# Mutating a nanobody against a Mogibacterium ImmA/IrrE metallo-endopeptidase

The target is an ImmA/IrrE family metallo-endopeptidase from Mogibacterium, possibly just one domain of it.

Target sequence: MTRYEKLLAEYEDRVSVYERPSLIDGFIIDDCILINTHLTESEKLCILAEELGHYETSVGDLTFLDSIPKLKQEYRARKWGIEKICPYSTIQTAISNGCSNVYELSEELDLSVNFLNEALRYYNFI

Starting nanobody: QVQLQESGGGLVQAGGSLRLSCAASGSVVSNGVMGWYRQAPGKQREFVAISYLESTEYAGSVKGRFTISRDNAKNTVYLQMNSLEPEDTAVYYCNVETPLGDYWGQGTQVTVSA

Predicted starting complex, target first:
Amino acid sequence: MTRYEKLLAEYEDRVSVYERPSLIDGFIIDDCILINTHLTESEKLCILAEELGHYETSVGDLTFLDSIPKLKQEYRARKWGIEKICPYSTIQTAISNGCSNVYELSEELDLSVNFLNEALRYYNFI
Amino acid sequence: QVQLQESGGGLVQAGGSLRLSCAASGSVVSNGVMGWYRQAPGKQREFVAISYLESTEYAGSVKGRFTISRDNAKNTVYLQMNSLEPEDTAVYYCNVETPLGDYWGQGTQVTVSA
């Protein structure tokens, strides 16, 4: 199973995920996630993690979401997604194995370059 | 462990200006969500201004009057407050949320007299 397929399977009884042609990469309403079918497998994984981040970070603190600034909500969803599919130790291990730039990390970890740049910044690698 | 220290509060007449500073004891300003919140007596703490990556967000009541900025080299966040009104009177708190945690300062009092 691909990383994307494993993540789908983990959430299959909590969210409904649909792949369709779309002008945007991904979208969530309630427990329904739409992912652009034209994305690569690594891009779909990254988008799915982002949308699950919104799902997960809204569940435990719903009573405070309306009062939380949009940028803070976005940060928390992004934090969840990064930590879910790209833990700090995963990046450290890839560097120890010889990865020296974001493109080598992208190939090694099977994550999009855009997502990895966000993760590297999040963990203070850059 | 990150510690935040606010400064720059005080007493000012309506229409005046103040600049608040928040110095962080760690290298956390570059990758965190940074912001200012305030709490007036008898009210809930409310969002004032927030900065994340290249974006900023302001509460409607302060938009156009307050400006958040940061100096990554000094690990410091600022809030420039112009055209102050008595209703801006509150304790102002600095907040930084990072992968390591959610950190708050002790607060600095801002009092705006009529």

None of these binders was made or tested, so every structure and binding effect here is a prediction.

## N95S

The binder's Asn95, in CDR3 (numbering runs sequentially along each chain), hydrogen-bonded to the target's Lys72. N95S likely made it a much looser binder than the starting design. No reliable pose emerged, perhaps because the shorter serine could not reach the lysine.

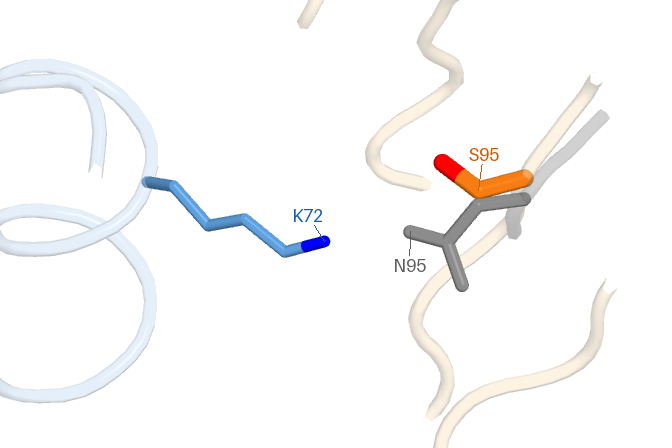
N95S beside the target's Lys72, with the old side chain in gray, the new one in orange and target residues in blue. In every panel, a dashed line is a polar contact in that particular model; a bond that most other predictions lack is treated as absent in the text.

## P99T

Pro99, also in CDR3, rested against the target's Tyr122. The P99T mutation left predicted affinity about where it was. Threonine kept that contact and made a backbone hydrogen bond to the target's Tyr75. Losses elsewhere, including the binder's Tyr52 bond to the target's Arg78, may have offset the gain.

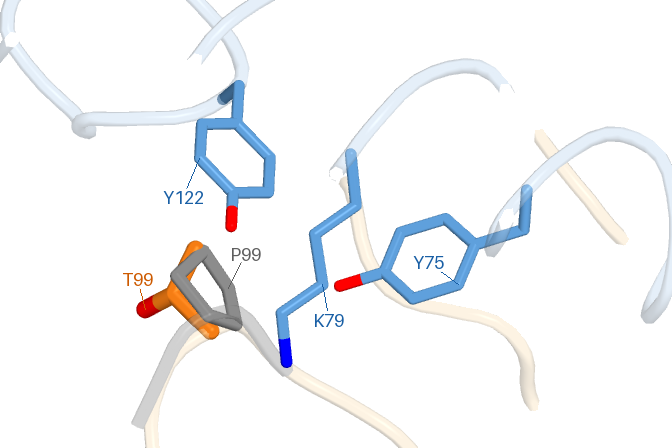
P99T with the target's Tyr75, Lys79 and Tyr122.

## E57Y + E97Y

Glu57 in CDR2 lay along the target's Pro69, Lys70 and Leu71, hydrogen-bonding to the backbone of the last two. Glu97 in CDR3 formed salt bridges with the target's Lys72 and Arg76. The double mutant's modelled grip was far looser than before, and its pose was uncertain. Trading acids for bulky rings probably spoiled these polar contacts, though the blame could not be divided.

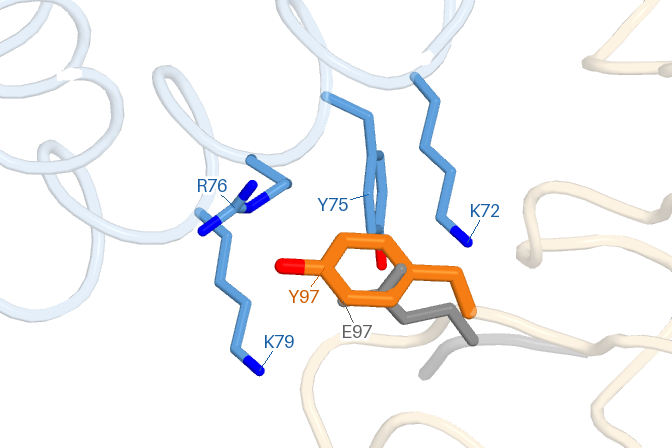
E97Y among the target's Lys72, Tyr75, Arg76 and Lys79.

## T98Y

Thr98 in CDR3 only grazed the target's Tyr75 and Lys79. With T98Y, predicted binding held steady. The new ring merely brushed Tyr75, suggesting that extra bulk had little to settle against. The neighboring Pro99 gained a backbone hydrogen bond to the target's Lys79, but the starting sequence remained the working design.

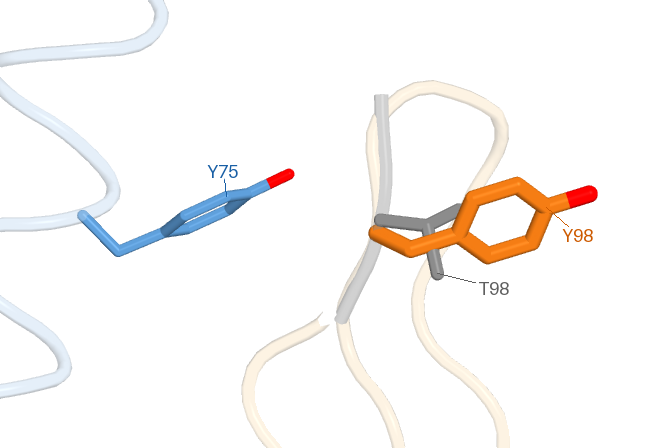
T98Y next to the target's Tyr75.

## E54M

Glu54 in CDR2 had no lasting contact with the target. E54M likely made the nanobody a much looser binder, and no dependable pose was found. The contacts did not explain this, although the negative charge may have helped at a distance on this lysine- and arginine-rich surface.

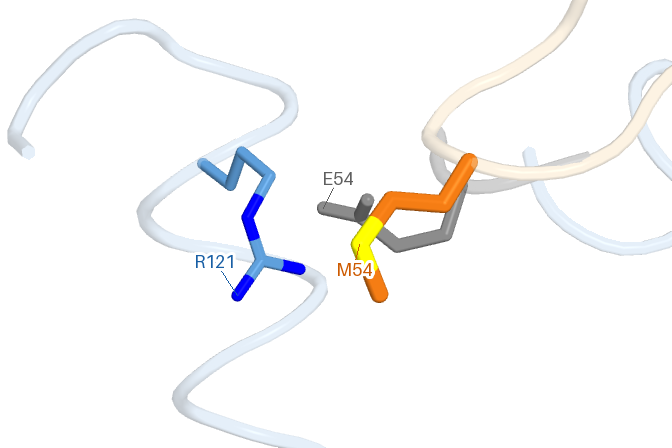
E54M and the target's Arg121.

## L53G

Leu53 in CDR2 just brushed the target's Arg121. The L53G mutation compromised predicted affinity. Glycine made no stable contact, and the adjacent Tyr52 lost its hydrogen bond to the target's Arg78. Glycine allows a backbone more freedom, so it may have left the loop less well set for binding.

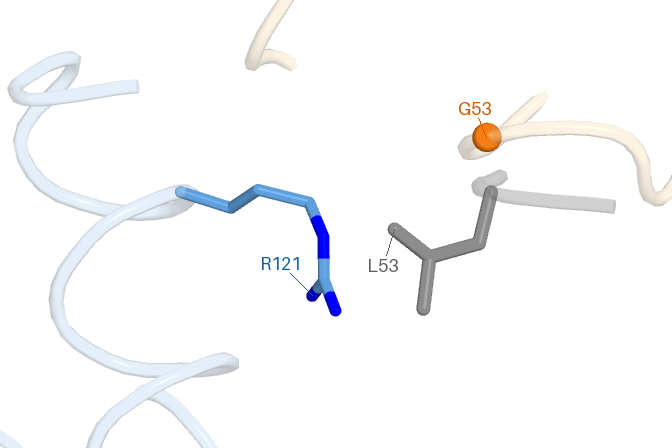
L53G and the target's Arg121.

## N31Q + T56L

Asn31 in CDR1 hydrogen-bonded to the backbone of the target's Tyr122, while Thr56 in CDR2 skimmed the target's Leu71. This variant's computed grip was looser than before.

Gln31 leaned on the target's Asn124 instead, and Leu56 still hardly reached Leu71. The binder's framework picked up the target's Phe64 and Leu65, while CDR2 lost contacts with Lys72 and Arg78. That suggested a less favorable seating, attributable to neither mutation alone.

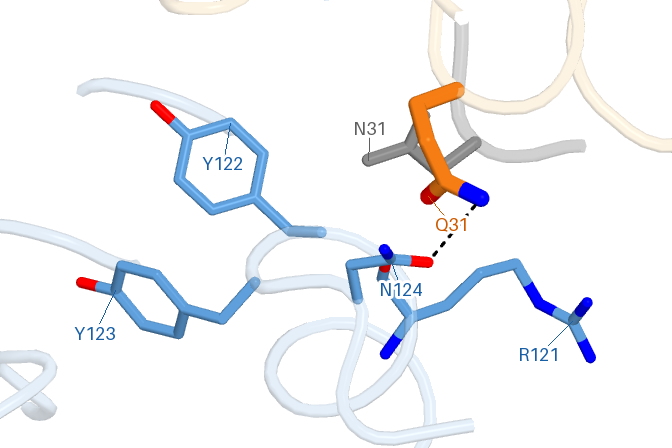
N31Q near the target's Arg121, Tyr122, Tyr123 and Asn124.

## T98D

The binder's Thr98 still sat at the fringe of the target's Tyr75 and Lys79. With T98D, predicted binding improved, and this mutant became the working design.

Asp98 made a backbone hydrogen bond to Tyr75, and Pro99 made one to Lys79. The latter had also appeared with T98Y, so it was unlikely to be the whole explanation. Aspartate may have positioned the loop better while adding a charge suited to the basic surface nearby.

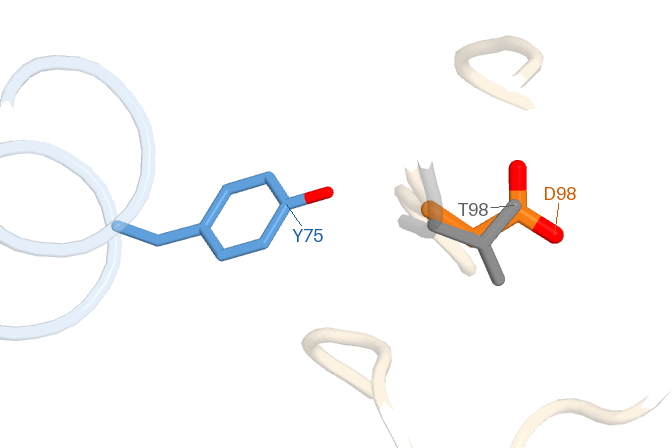
T98D next to the target's Tyr75.

## N31K + D98K

The binder's Asn31 touched the target's Tyr122 and bonded to its backbone, and Asp98 had its backbone bond to Tyr75. N31K + D98K likely produced a far looser binder than the working design, with no trustworthy pose. Bringing lysines to an already positive surface plausibly caused repulsion, but either mutation could have been responsible.

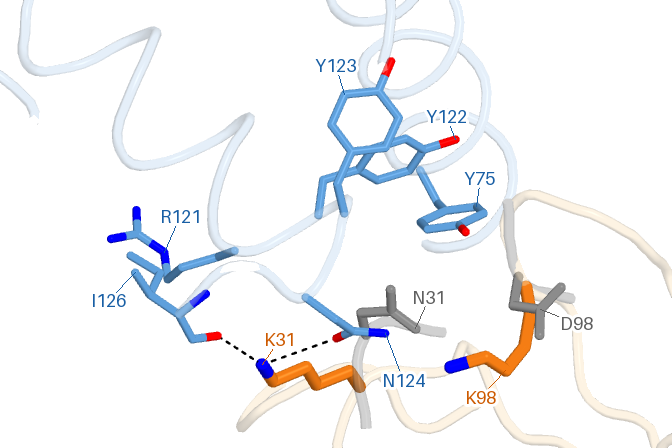
N31K and D98K with the target's Tyr75, Arg121 to Asn124, and Ile126.

## E57Q + D98T

This mutant changed the binder's Glu57, which held the backbone of the target's Lys70 and Leu71, and reverted Asp98, which bonded to Tyr75. The pair compromised predicted affinity.

The nanobody moved to a different pose, with Gln57 grazing the target's Leu23 and Ile24, and Thr98 against Ile29. Since the starting design had held the original pose with Thr98, the move pointed to E57Q. A neutral amide probably accepted backbone hydrogen bonds less well than the carboxylate.

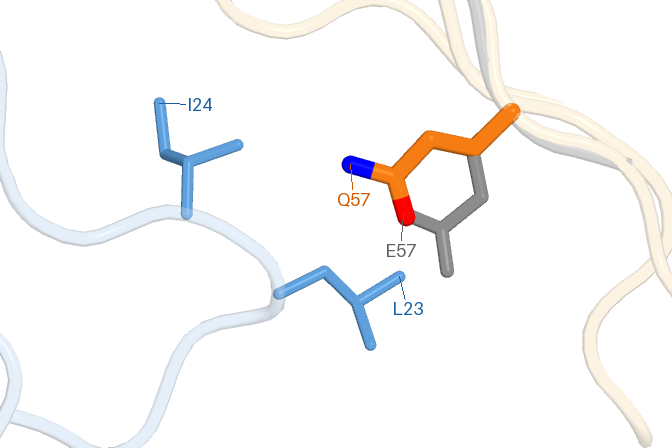
E57Q near the target's Leu23 and Ile24, with the old binder laid onto the new pose.

## Y52W

Tyr52 in CDR2 lay against the target's Tyr75 and hydrogen-bonded to Arg78. The Y52W variant's predicted grip was tighter than before, so it joined T98D in the working design.

Tryptophan gave up the hydrogen bond but spread across the target's Glu74, Tyr75 and Arg78. The binder's Glu54 also gained a salt bridge with the target's Arg121. A broad indole can cover both a neighboring ring and the long stems of charged side chains, which probably suited this stretch of helix.

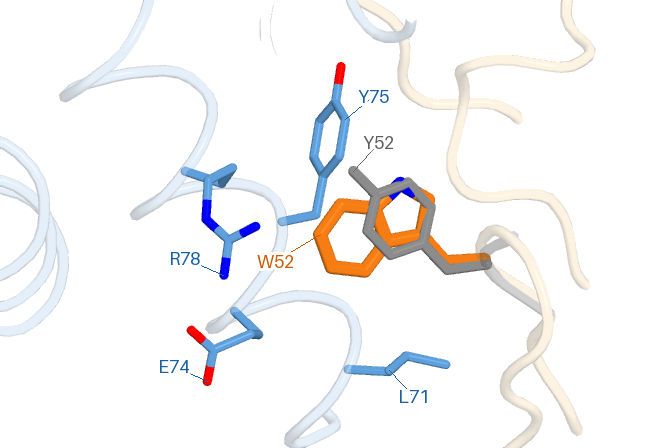
Y52W with the target's Leu71, Glu74, Tyr75 and Arg78.

## W52I

The binder's Trp52 now covered the target's Glu74, Tyr75 and Arg78. With W52I, computed binding deteriorated. Isoleucine reached only Leu71 and Tyr75, and the binder's Glu54 lost its salt bridge. Being hydrophobic was apparently not enough here, and a wide, flat surface seemed to matter.

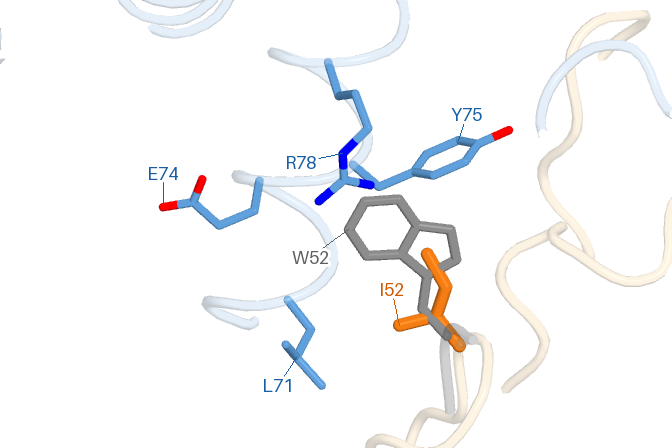
W52I with the target's Leu71, Glu74, Tyr75 and Arg78.

## V33G

Val33 in CDR1 pressed against the target's Tyr75. V33G likely made a much looser binder than the working design. Glycine scarcely met the ring, and the binder's Ile50 lost touch with the target's Pro69. Removing the valine probably opened a gap in the middle of the interface.

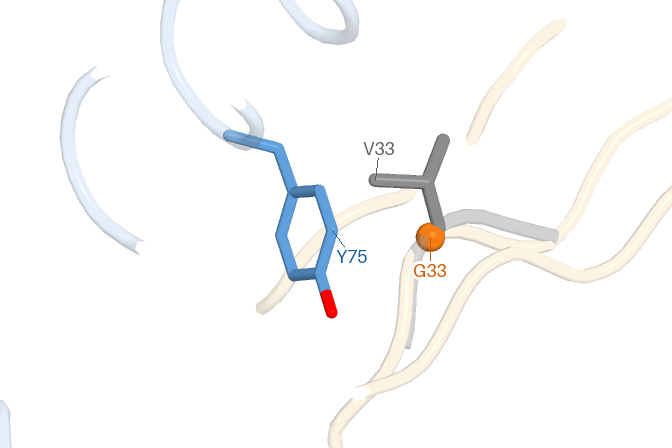
V33G beside the target's Tyr75.

## S51G + E57N

Ser51 in CDR2 had no consistent target contact, whereas Glu57 held the target's Pro69 to Leu71 segment. Together, the mutations severely compromised predicted affinity.

Gly51 just reached Leu71, Asn57 made no stable contact, and the binder's Glu54 lost its salt bridge. Asparagine may have been too short and lacked the needed charge, but a more flexible CDR2 could also have contributed.

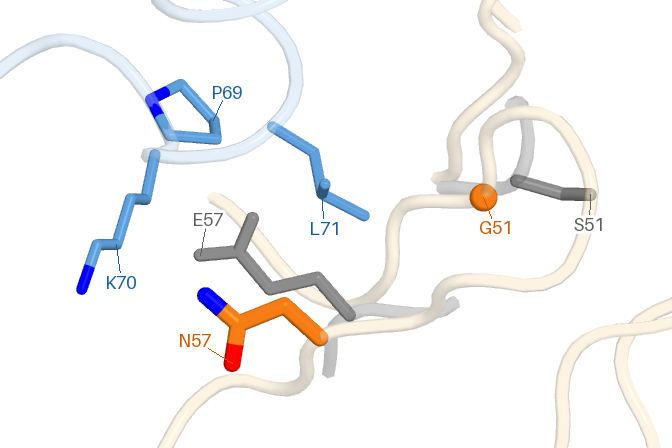
E57N and S51G with the target's Pro69, Lys70 and Leu71.

## E97Q

The binder's Glu97 lay against the target's Tyr75 and formed salt bridges with Lys72 and Arg76. The E97Q variant's modelled grip was looser than before. Glutamine kept only the Tyr75 contact. Because the two side chains are nearly the same shape, the missing charge was the most likely cause.

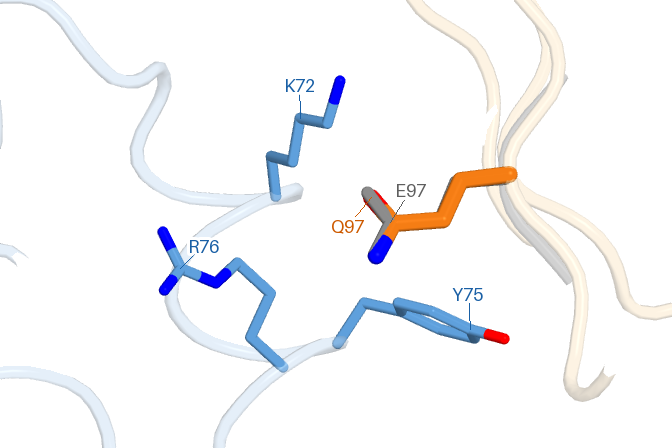
E97Q among the target's Lys72, Tyr75 and Arg76.

## I50L + E97Q

Ile50 in CDR2 nestled against the target's Pro69, Leu71 and Lys72, and Glu97 paired with Lys72 and Arg76. With I50L + E97Q, predicted binding deteriorated relative to the working design.

The pose changed, putting Leu50 on the target's Leu23 and Gln97 by Pro21, Ser22 and Leu34. E97Q alone had not caused this move, so isoleucine's shape may have helped hold the original site, at least once the salt bridges were gone.

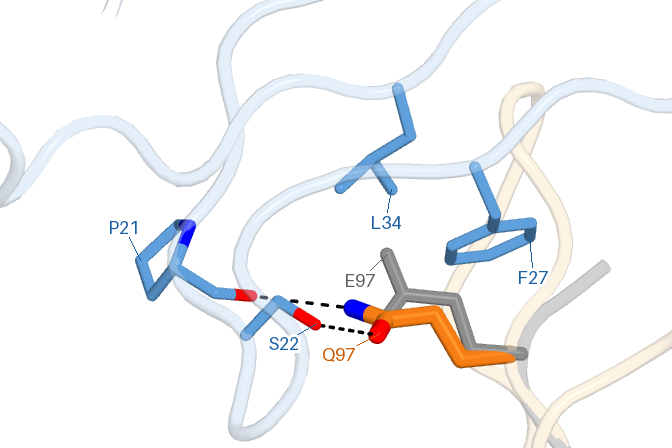
E97Q near the target's Pro21, Ser22, Phe27 and Leu34, with the old binder laid onto the new pose.

## V28D + P99Y

Val28 in CDR1 lightly touched the target's Asn124. Pro99 rested on the target's Tyr122 and made a backbone bond to Lys79. V28D + P99Y likely made a tighter binder, and both were carried into the working design.

Tyr99 settled among the target's Tyr88, Tyr122, Tyr123 and Asn124, and Asp28 made a backbone hydrogen bond to Asn124. The binder's Glu97 gained a salt bridge with Lys79, although Glu54 lost its own and Asp98 lost its bond to Tyr75. Filling a tyrosine-rich patch with another ring was an appealing explanation, but neither mutation was tried alone.

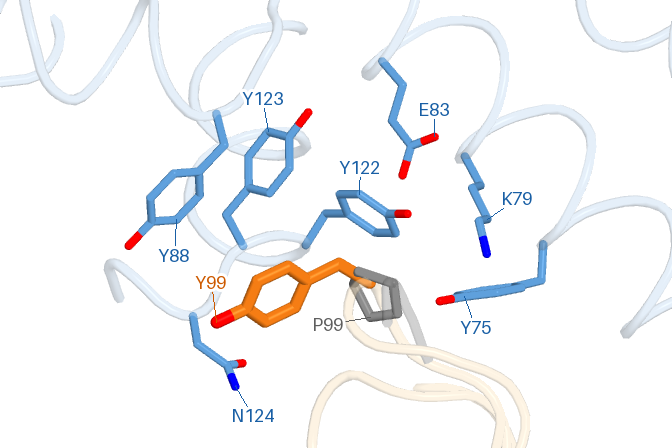
P99Y with the target's Tyr88, Tyr122, Tyr123 and Asn124, along with Tyr75, Lys79 and Glu83.

## L53Y

The binder's Leu53 still made only glancing contact with the target's Arg121. The L53Y mutation left predicted affinity essentially unchanged and was not kept. Tyrosine lay more fully against the arginine, to no clear benefit. Taken with L53G, this suggested that the position benefited from having a side chain but was flexible about which.

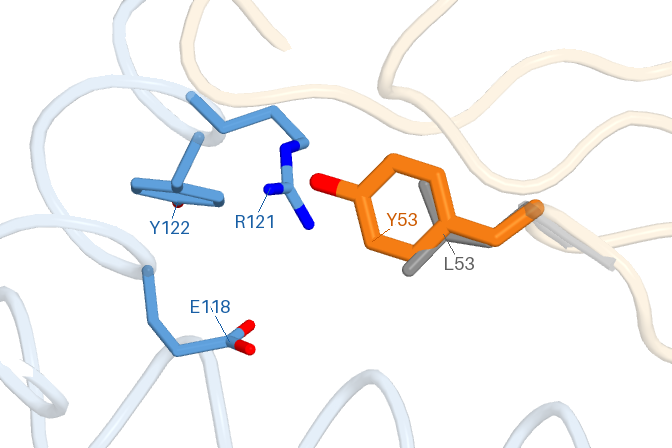
L53Y with the target's Glu118, Arg121 and Tyr122.

## N31A

By now the binder's Asn31 touched the target's Arg121 and hydrogen-bonded to Asn124 and to the backbone of Arg121 and Ile126. The N31A variant's computed grip was neither tighter nor looser than before, and the working design stayed as it was.

Alanine kept only the contact with Arg121, while the binder's Asp98 gained a backbone bond to Lys79. The lost hydrogen bonds may have been worth little, since water can satisfy such groups at the edge of an interface.

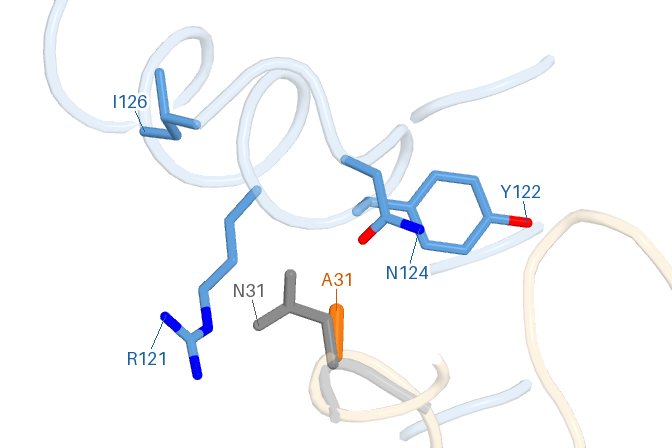
N31A with the target's Arg121, Tyr122, Asn124 and Ile126.

## The final design

The best design overall was V28D + Y52W + T98D + P99Y. It was predicted to bind far better than the starting nanobody, with a confidently modelled interface.

Final sequence: QVQLQESGGGLVQAGGSLRLSCAASGSDVSNGVMGWYRQAPGKQREFVAISWLESTEYAGSVKGRFTISRDNAKNTVYLQMNSLEPEDTAVYYCNVEDYLGDYWGQGTQVTVSA

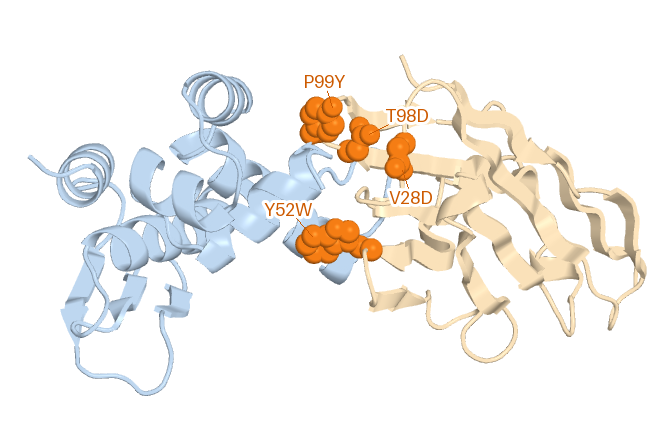
The final complex, with the target in pale blue, the binder in pale orange and the side chains of V28D, Y52W, T98D and P99Y as orange spheres.

## What this target wants from a binder

The predictions favored acidic and polar side chains facing the target's basic helix. The binder's Glu97 paired with the target's Lys72, Arg76 and Lys79, supported by Asn95 at Lys72 and Asp102 at Arg76. Aspartate did best at binder position 98, and every replacement tried for Glu54 or Glu57 appeared in a poorer design. Glu57 held the exposed backbone of the target's Lys70 and Leu71.

They also favored close packing around the target's Pro69, Leu71 and Tyr75, supplied by the binder's Val33, Phe47, Ile50 and especially a broad aromatic at 52. Tyr99 occupied the target's patch of Tyr88, Tyr122 and Tyr123, though its benefit was seen only together with Asp28. Binder positions 31 and 53 had some latitude, accepting alanine and tyrosine respectively.

The predictions argued against neutralizing the binder's acids, adding lysines at 31 and 98 together, shrinking Asn95 or Trp52, and placing glycine at 33 or 53.